# A nanobody against a DUF2795 domain, one side chain after another

The target is a DUF2795 domain-containing protein from an Alphaproteobacteria bacterium: MPQHNVSDTKPYQPVQITPYLKGADFPASKDELLECAEENNAPDDVICAIRSLRPSRFKTLTDITKSQTQNYH

The starting binder is a nanobody of 124 residues: QVQLVESGGGLVQPGGSLRLSCAASGFRVRHLNTAWFRQAPGKEREGVSWLARGSDDTTYVDSVKDRFTISRHNANNTVYLQMNMLKPEDTAIYYCAATYSDDLSRAAEGYKYWGQGTQVTVSS

Predicted complex (target, then binder):
Amino acid sequence: MPQHNVSDTKPYQPVQITPYLKGADFPASKDELLECAEENNAPDDVICAIRSLRPSRFKTLTDITKSQTQNYH
Amino acid sequence: QVQLVESGGGLVQPGGSLRLSCAASGFRVRHLNTAWFRQAPGKEREGVSWLARGSDDTTYVDSVKDRFTISRHNANNTVYLQMNMLKPEDTAIYYCAATYSDDLSRAAEGYKYWGQGTQVTVSS
């Protein structure tokens, strides 16, 4: 991941997924995360963000945050 | 837990109409790609109609085009299949199916969630 950001003066903040994953058991598949988010009444943009994650399985919540950052390359 | 429950099947004369319902619980249907499949005795399950999430684009197998209409009712969390001009070859068990995946597969293997099916019989 590059550290210098000469061309990026306004960082983009991804939608927050983890508040909607209360009760999730890890490791989890993407489908399991989507089901958990639905049970937590996640808004449409959170559902879309989970769907857009590249991995199909996640070991920890940190893997989700890493995947969101990679999606904005 | 995701559940899909089909209803509305029955016995109908050729040329008649039926409306199948697929009631969903455990998710909001607007978040999934949904489809209807059918299986006649001794035949493999085949896709009938597909409804894309978001865009609401619809697709139909050629044999039912202009006779069947798939639709989604978000307020009732239900997907419908309106079947008009029914023919004996439409006789089958009809299944509602859904998936979060956006690969837009038309094959049964692309769908994770399935209902139990509802029988449609078209006979004179």

The site is mostly helical and strongly acidic. The target's helices present D31, E35, E38 and D44, along with the hydrophobic L34 and I47 and the basic R51, while N41 and A42 lie in a loop. Numbering is sequential along each chain and follows no antibody scheme.

In the starting design, the binder's CDR1 faces the target's E38, A42, D44 and I47, and CDR3 faces D31, L34 and E35. Both loops also reach the target's R51, as does CDR2. Every structure and outcome here is a computer prediction from a modelled interface, and none has been measured.

## Where the loops meet the helices

What happens if the binder takes H31E in CDR1 together with R53Y in CDR2? Predicted affinity decreases, and the starting design remains the current lead. H31 hydrogen-bonds to the target's E38 and D44, lies against E38 and I47, and bonds to R51 through its backbone. R53 rests on R51 despite their like charges. The variant cannot be placed reliably, so we can only infer that a glutamate between two target acids is repelled.

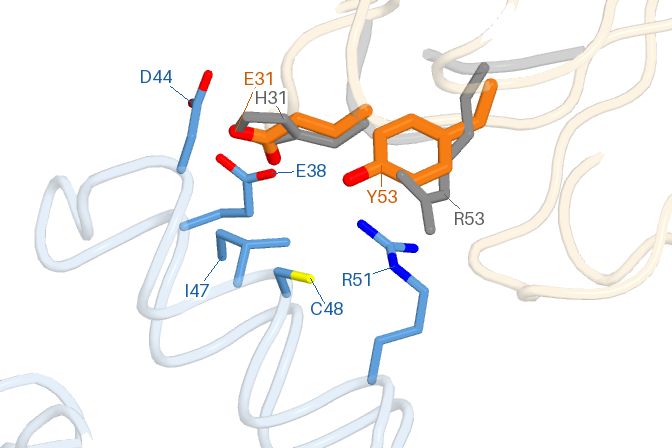
H31E and R53Y, laid onto the earlier pose near the target's E38, D44, I47 and R51, with old side chains gray, new ones orange and target residues blue. Only one of the repeated predictions is pictured each time, with dashes for its possible hydrogen bonds; the text goes by what most predictions agree on, which may be fewer bonds.

Does the added hydroxyl of F27Y, in CDR1, make a difference? Predicted affinity is about unchanged, and F27 stays. The phenylalanine ring lies against the target's E38. Tyrosine could offer the same flat surface, but its position is too uncertain to tell whether it does.

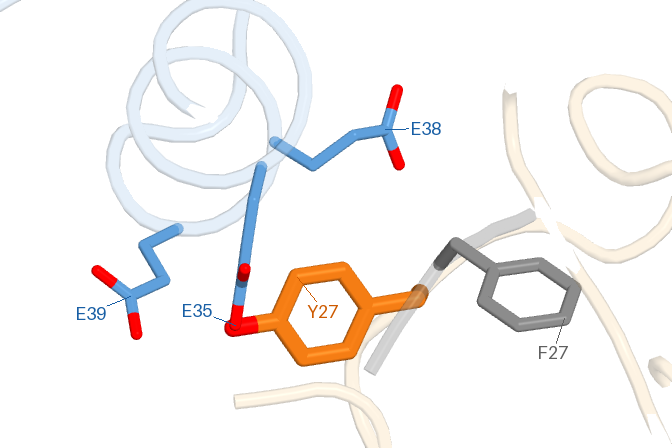
F27Y beside the target's E35, E38 and E39.

How does the binder fare with D102V and Y113E, both in CDR3? The pair is predicted to impair binding and is dropped. D102 forms a salt bridge with the target's R51, which valine cannot do. Y113 leans on the target's E35 and hydrogen-bonds to it, so glutamate there would bring two negative charges together. No dependable pose emerges, and either mutation could be responsible.

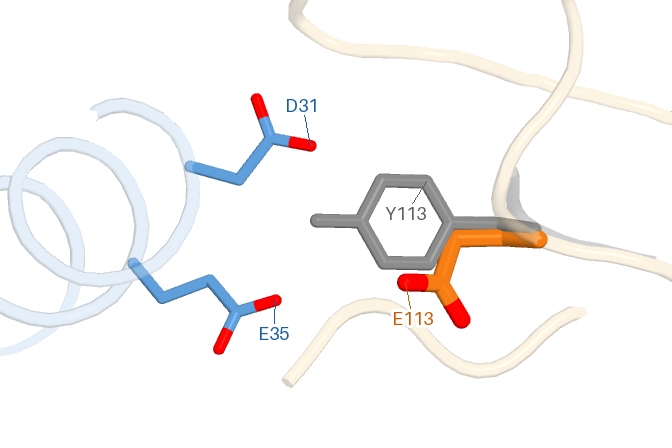
Y113E, laid onto the earlier pose, with the target's D31 and E35.

What about S55T in CDR2 with Y100L in CDR3? The modelled interface holds roughly level, and neither mutation is kept. S55 has no lasting contact with the target. Y100 sits against the target's L34 and hydrogen-bonds to R51 through its backbone. Leucine could plausibly do both jobs, being hydrophobic with the same backbone, but the variant's placement is unresolved.

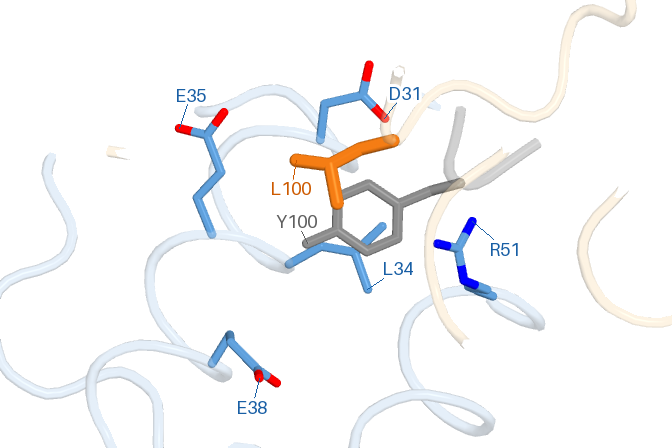
Y100L among the target's D31, L34, E35, E38 and R51.

## Around the target's R51

Suppose R53Y returns, now with T34S in CDR1: which way does the prediction move? The modelled interface improves, and this design becomes the current lead. Neither threonine nor serine at binder position 34 touches the target steadily. At position 53, tyrosine lies against the target's R51 as arginine did, but without a positive charge.

An aromatic ring suits the flat, charged end of an arginine, so relief of repulsion is a reasonable explanation, although T34S may contribute indirectly. The result also points to H31E as the likelier trouble in the first design.

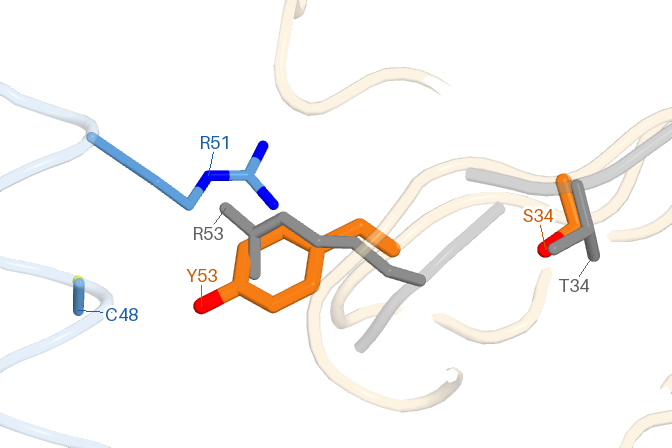
R53Y and T34S, with the target's C48 and R51.

From this lead, what follows from R30F in CDR1 and Y100S in CDR3? The design is a far poorer predicted binder and is discarded. R30 rests against the target's D44 and forms a salt bridge with it, while Y100 now touches both L34 and R51. Phenylalanine gives up the charge, and serine gives up most of the packing surface. Both losses are plausible causes, though there is no reliable structure to inspect.

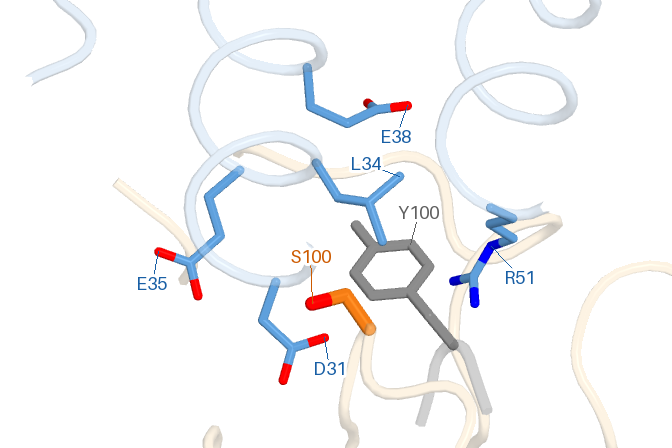
Y100S facing the target's D31, L34, E35, E38 and R51.

And if Y53R restores the original arginine while A107R adds another in CDR3? Predicted affinity decreases sharply, so the lead stands. Y53 lies on the target's R51, and A107 makes no steady contact. Where the new arginines settle is unclear, but a return of repulsion from R51 would fit, with A107R possibly adding its own cost. Even on an acidic site, a side chain's nearest partner may be basic.

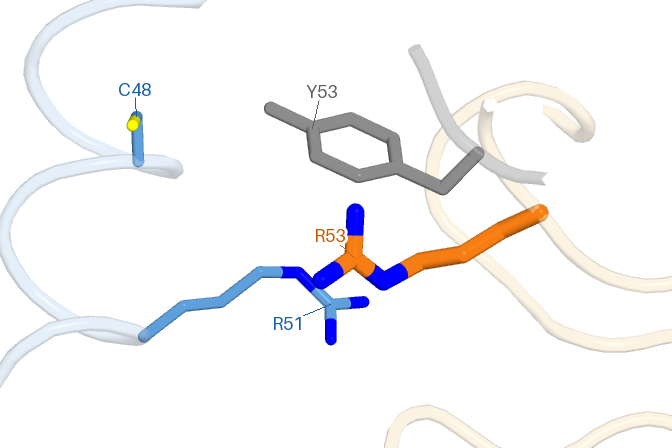
Y53R next to the target's C48 and R51.

## The aromatic side chains of CDR1 and CDR3

What does F27Y do on a lead that carries S34 and Y53? Here it is predicted to impair binding, and phenylalanine is retained. Both rings lie against the target's E38, so the contacts do not explain the difference. The same mutation was about neutral in the starting design, which shows that a result need not transfer between backgrounds.

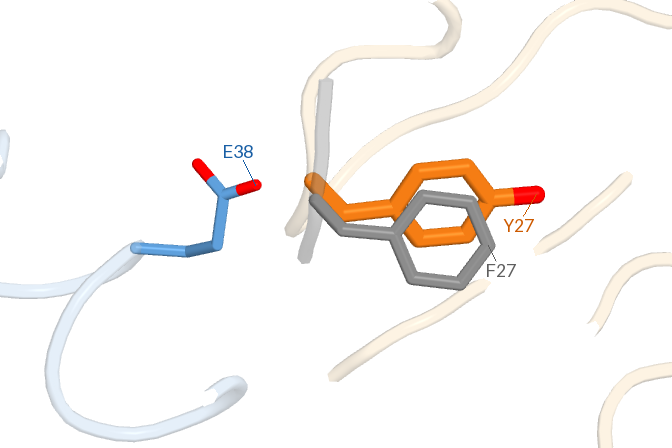
F27Y with the target's E38.

How does CDR3 respond to the larger ring of Y100W? Predicted affinity increases, and W100 joins the current lead. Tyrosine lay against the target's L34 and R51. Tryptophan keeps L34 and trades the packing on R51 for D31, E35 and E38, while the backbone hydrogen bond to R51 survives.

Because this mutation comes alone, the gain belongs to it. The likely reason is that the indole covers more of the helix, including the carbon portions of the acidic side chains around L34.

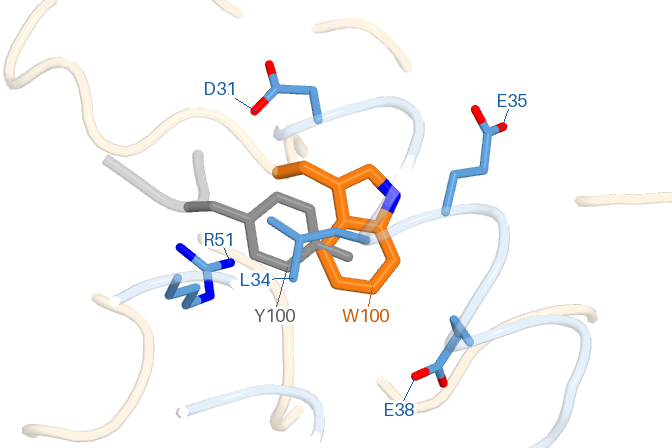
Y100W against the target's D31, L34, E35, E38 and R51.

## The charged contacts of CDR1 and CDR3

What should we expect from R28D in CDR1 combined with Y53F? The modelled interface deteriorates badly, and the lead is unchanged. R28 holds the target's E38 through a salt bridge and a backbone hydrogen bond, and it also bonds to the backbone of A42. Aspartate is shorter and would put a negative charge near E38, whereas Y53F keeps a ring for the target's R51. The charge reversal is the stronger suspect, but the mutations come together and the pose is uncertain.

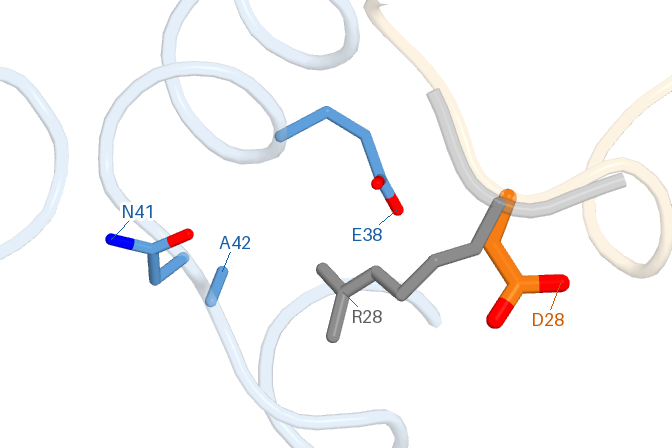
R28D near the target's E38, N41 and A42.

What of two hydrophobic replacements, R28F in CDR1 and K112V in CDR3? They are predicted to impair binding severely, and both are rejected. K112, paired with the target's D31 at the start, forms a salt bridge with E35 in the current lead. Valine cannot keep that bridge, nor can phenylalanine keep the one from R28 to E38. With no trustworthy pose, lost charge pairing remains an inference.

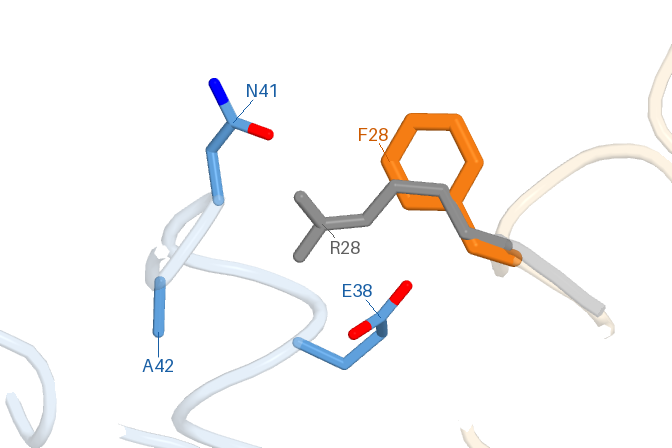
R28F, laid onto the earlier pose, with the target's E38, N41 and A42.

Where do R30K in CDR1 and S101F in CDR3 take us? To a much poorer predicted binder, which is set aside. Lysine preserves the salt bridge from position 30 to the target's D44. S101 only grazes the target's D31, and phenylalanine only grazes D31 and R51. These contacts do not account for so large a fall, and a surviving salt bridge evidently guarantees little about the whole design.

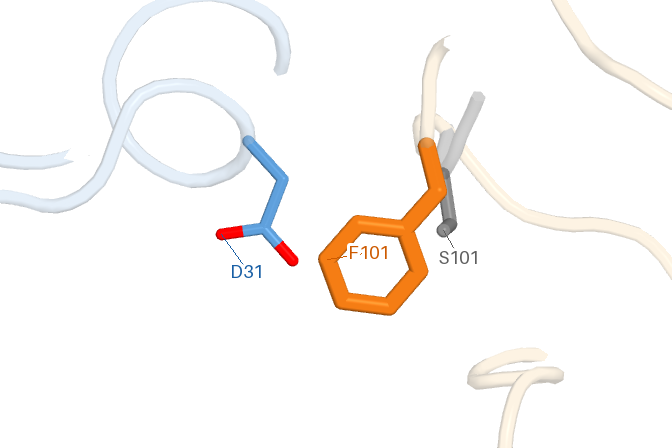
S101F beside the target's D31.

How about S55G in CDR2 with Y113K in CDR3? This pair is predicted to improve binding, and both enter the current lead. Position 55 has no steady target contact before or after. At 113, tyrosine's hydrogen bond to the target's E35 becomes a salt bridge from lysine. The binder's other contacts with E35 shift too: K112 loses its salt bridge, and W100 gains a hydrogen bond.

A better arrangement around E35 may explain the gain, and it would fit the poorer prediction for the design containing Y113E. Glycine could also help by changing the shape of CDR2, so the credit goes to the pair.

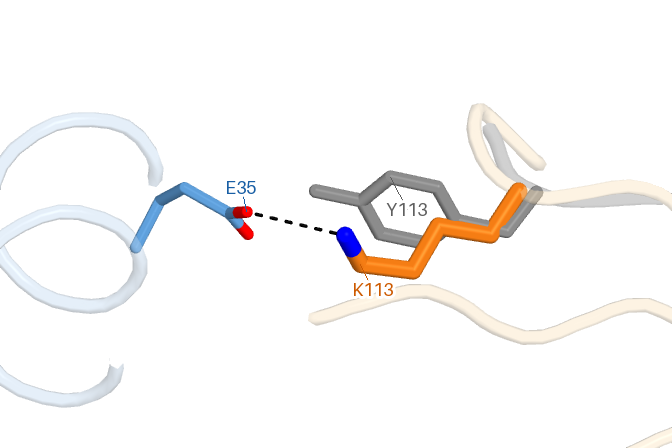
Y113K with the target's E35.

## CDR1 between the target's E38 and D44

What comes of H31R in CDR1 together with Y111W in CDR3? Predicted affinity hardly moves, and the lead stays. Arginine turns histidine's hydrogen bonds with the target's E38 and D44 into salt bridges, keeps the contacts with I47 and R51, and reaches the backbone of A42. Meanwhile the binder's R28 loses its own bond to A42 and its packing against E38, so gains and losses may cancel. Neither residue at 111 engages the target steadily.

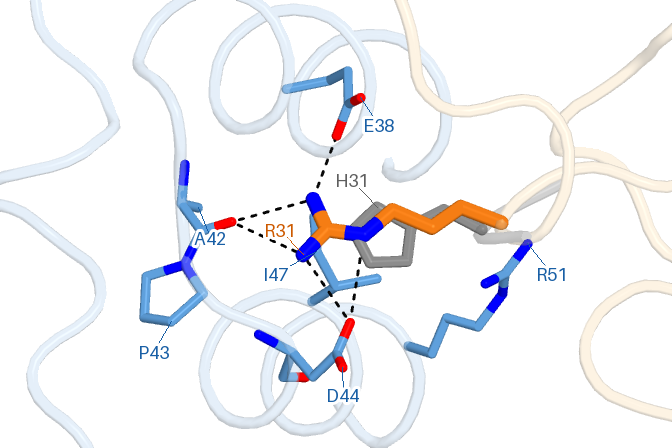
H31R among the target's E38, A42, D44, I47 and R51.

What does R28Y do on its own? Predicted affinity decreases steeply, and R28 is kept. In the lead, this arginine lies along the target's E38, pairs with its charge and makes hydrogen bonds to E38 and the backbone of A42. The tyrosine variant has no well-defined pose, but this time the loss can be assigned to position 28. Together with the designs containing R28D and R28F, it suggests a need for arginine's charge, reach and hydrogen-bond donors.

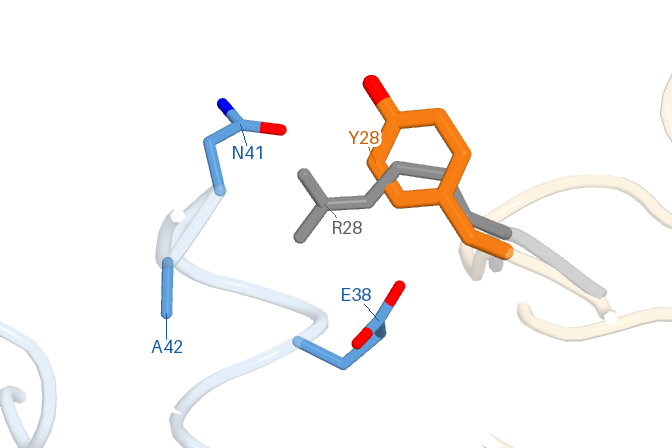
R28Y near the target's E38, N41 and A42.

And when H31R is paired with D57S in CDR2? The design is about as good a predicted binder as the lead and does not replace it. R31 again forms salt bridges with the target's E38 and D44, bonds to A42 and retains I47 and R51, now also packing against D44. Position 57 has no steady contact in either form.

This time R28 loses nothing, so competition between the arginines cannot explain both results. Histidine may simply serve this spot about as well as arginine.

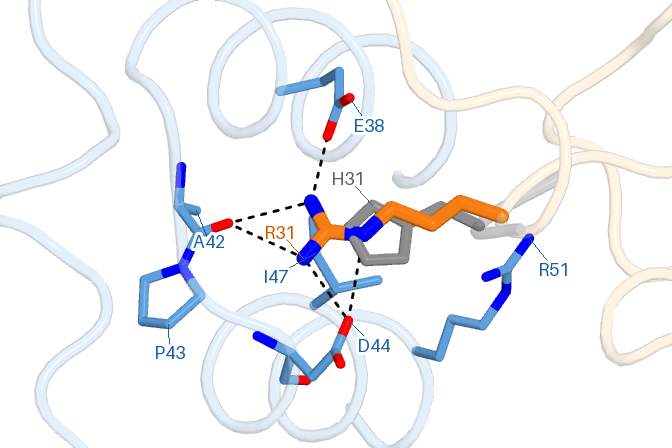
H31R with the target's E38, A42, P43, D44, I47 and R51.

## The whole interface

The best design overall carries T34S, R53Y, S55G, Y100W and Y113K: QVQLVESGGGLVQPGGSLRLSCAASGFRVRHLNSAWFRQAPGKEREGVSWLAYGGDDTTYVDSVKDRFTISRHNANNTVYLQMNMLKPEDTAIYYCAATWSDDLSRAAEGYKKWGQGTQVTVSS

It is a far better predicted binder than the starting nanobody, although confidence in its modelled interface is only moderate.

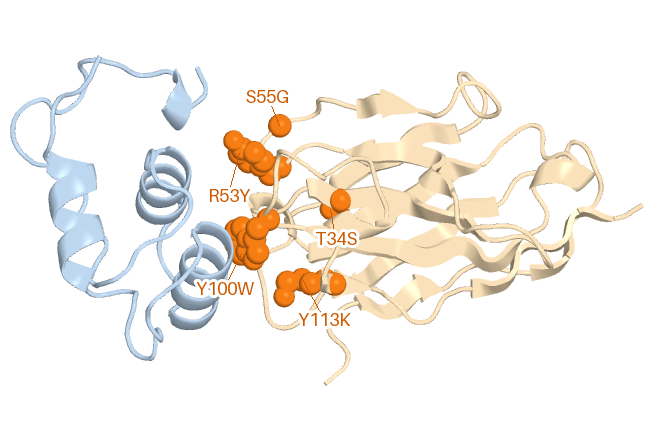
The final complex, with the target pale blue, the binder pale orange and the side chains that differ from the start as orange spheres.

So what does this target want? In CDR1, the predictions favor basic and hydrogen-bonding side chains facing the target's acids. The clearest case is R28, against E38 and the backbone of A42. R30 pairs with D44, and histidine or arginine at 31 spans E38 and D44 while covering I47. At binder position 27, phenylalanine does at least as well as tyrosine.

In the other loops, the predictions favor tryptophan at 100, spread over the target's L34 and its acidic neighbors. On the evidence of paired mutations, they also favor tyrosine at 53 against R51 and lysine at 113 against E35.

They argue against an aromatic or acidic replacement for R28 and, less directly, against acids at 31 or 113, arginine at 53 and serine at 100. Changes to R30, S101, D102 and K112 also call for caution, having appeared only in poorer predicted binders. The favored pattern is local: positive charge where the target offers an acid, and aromatic surface where it offers L34 or R51.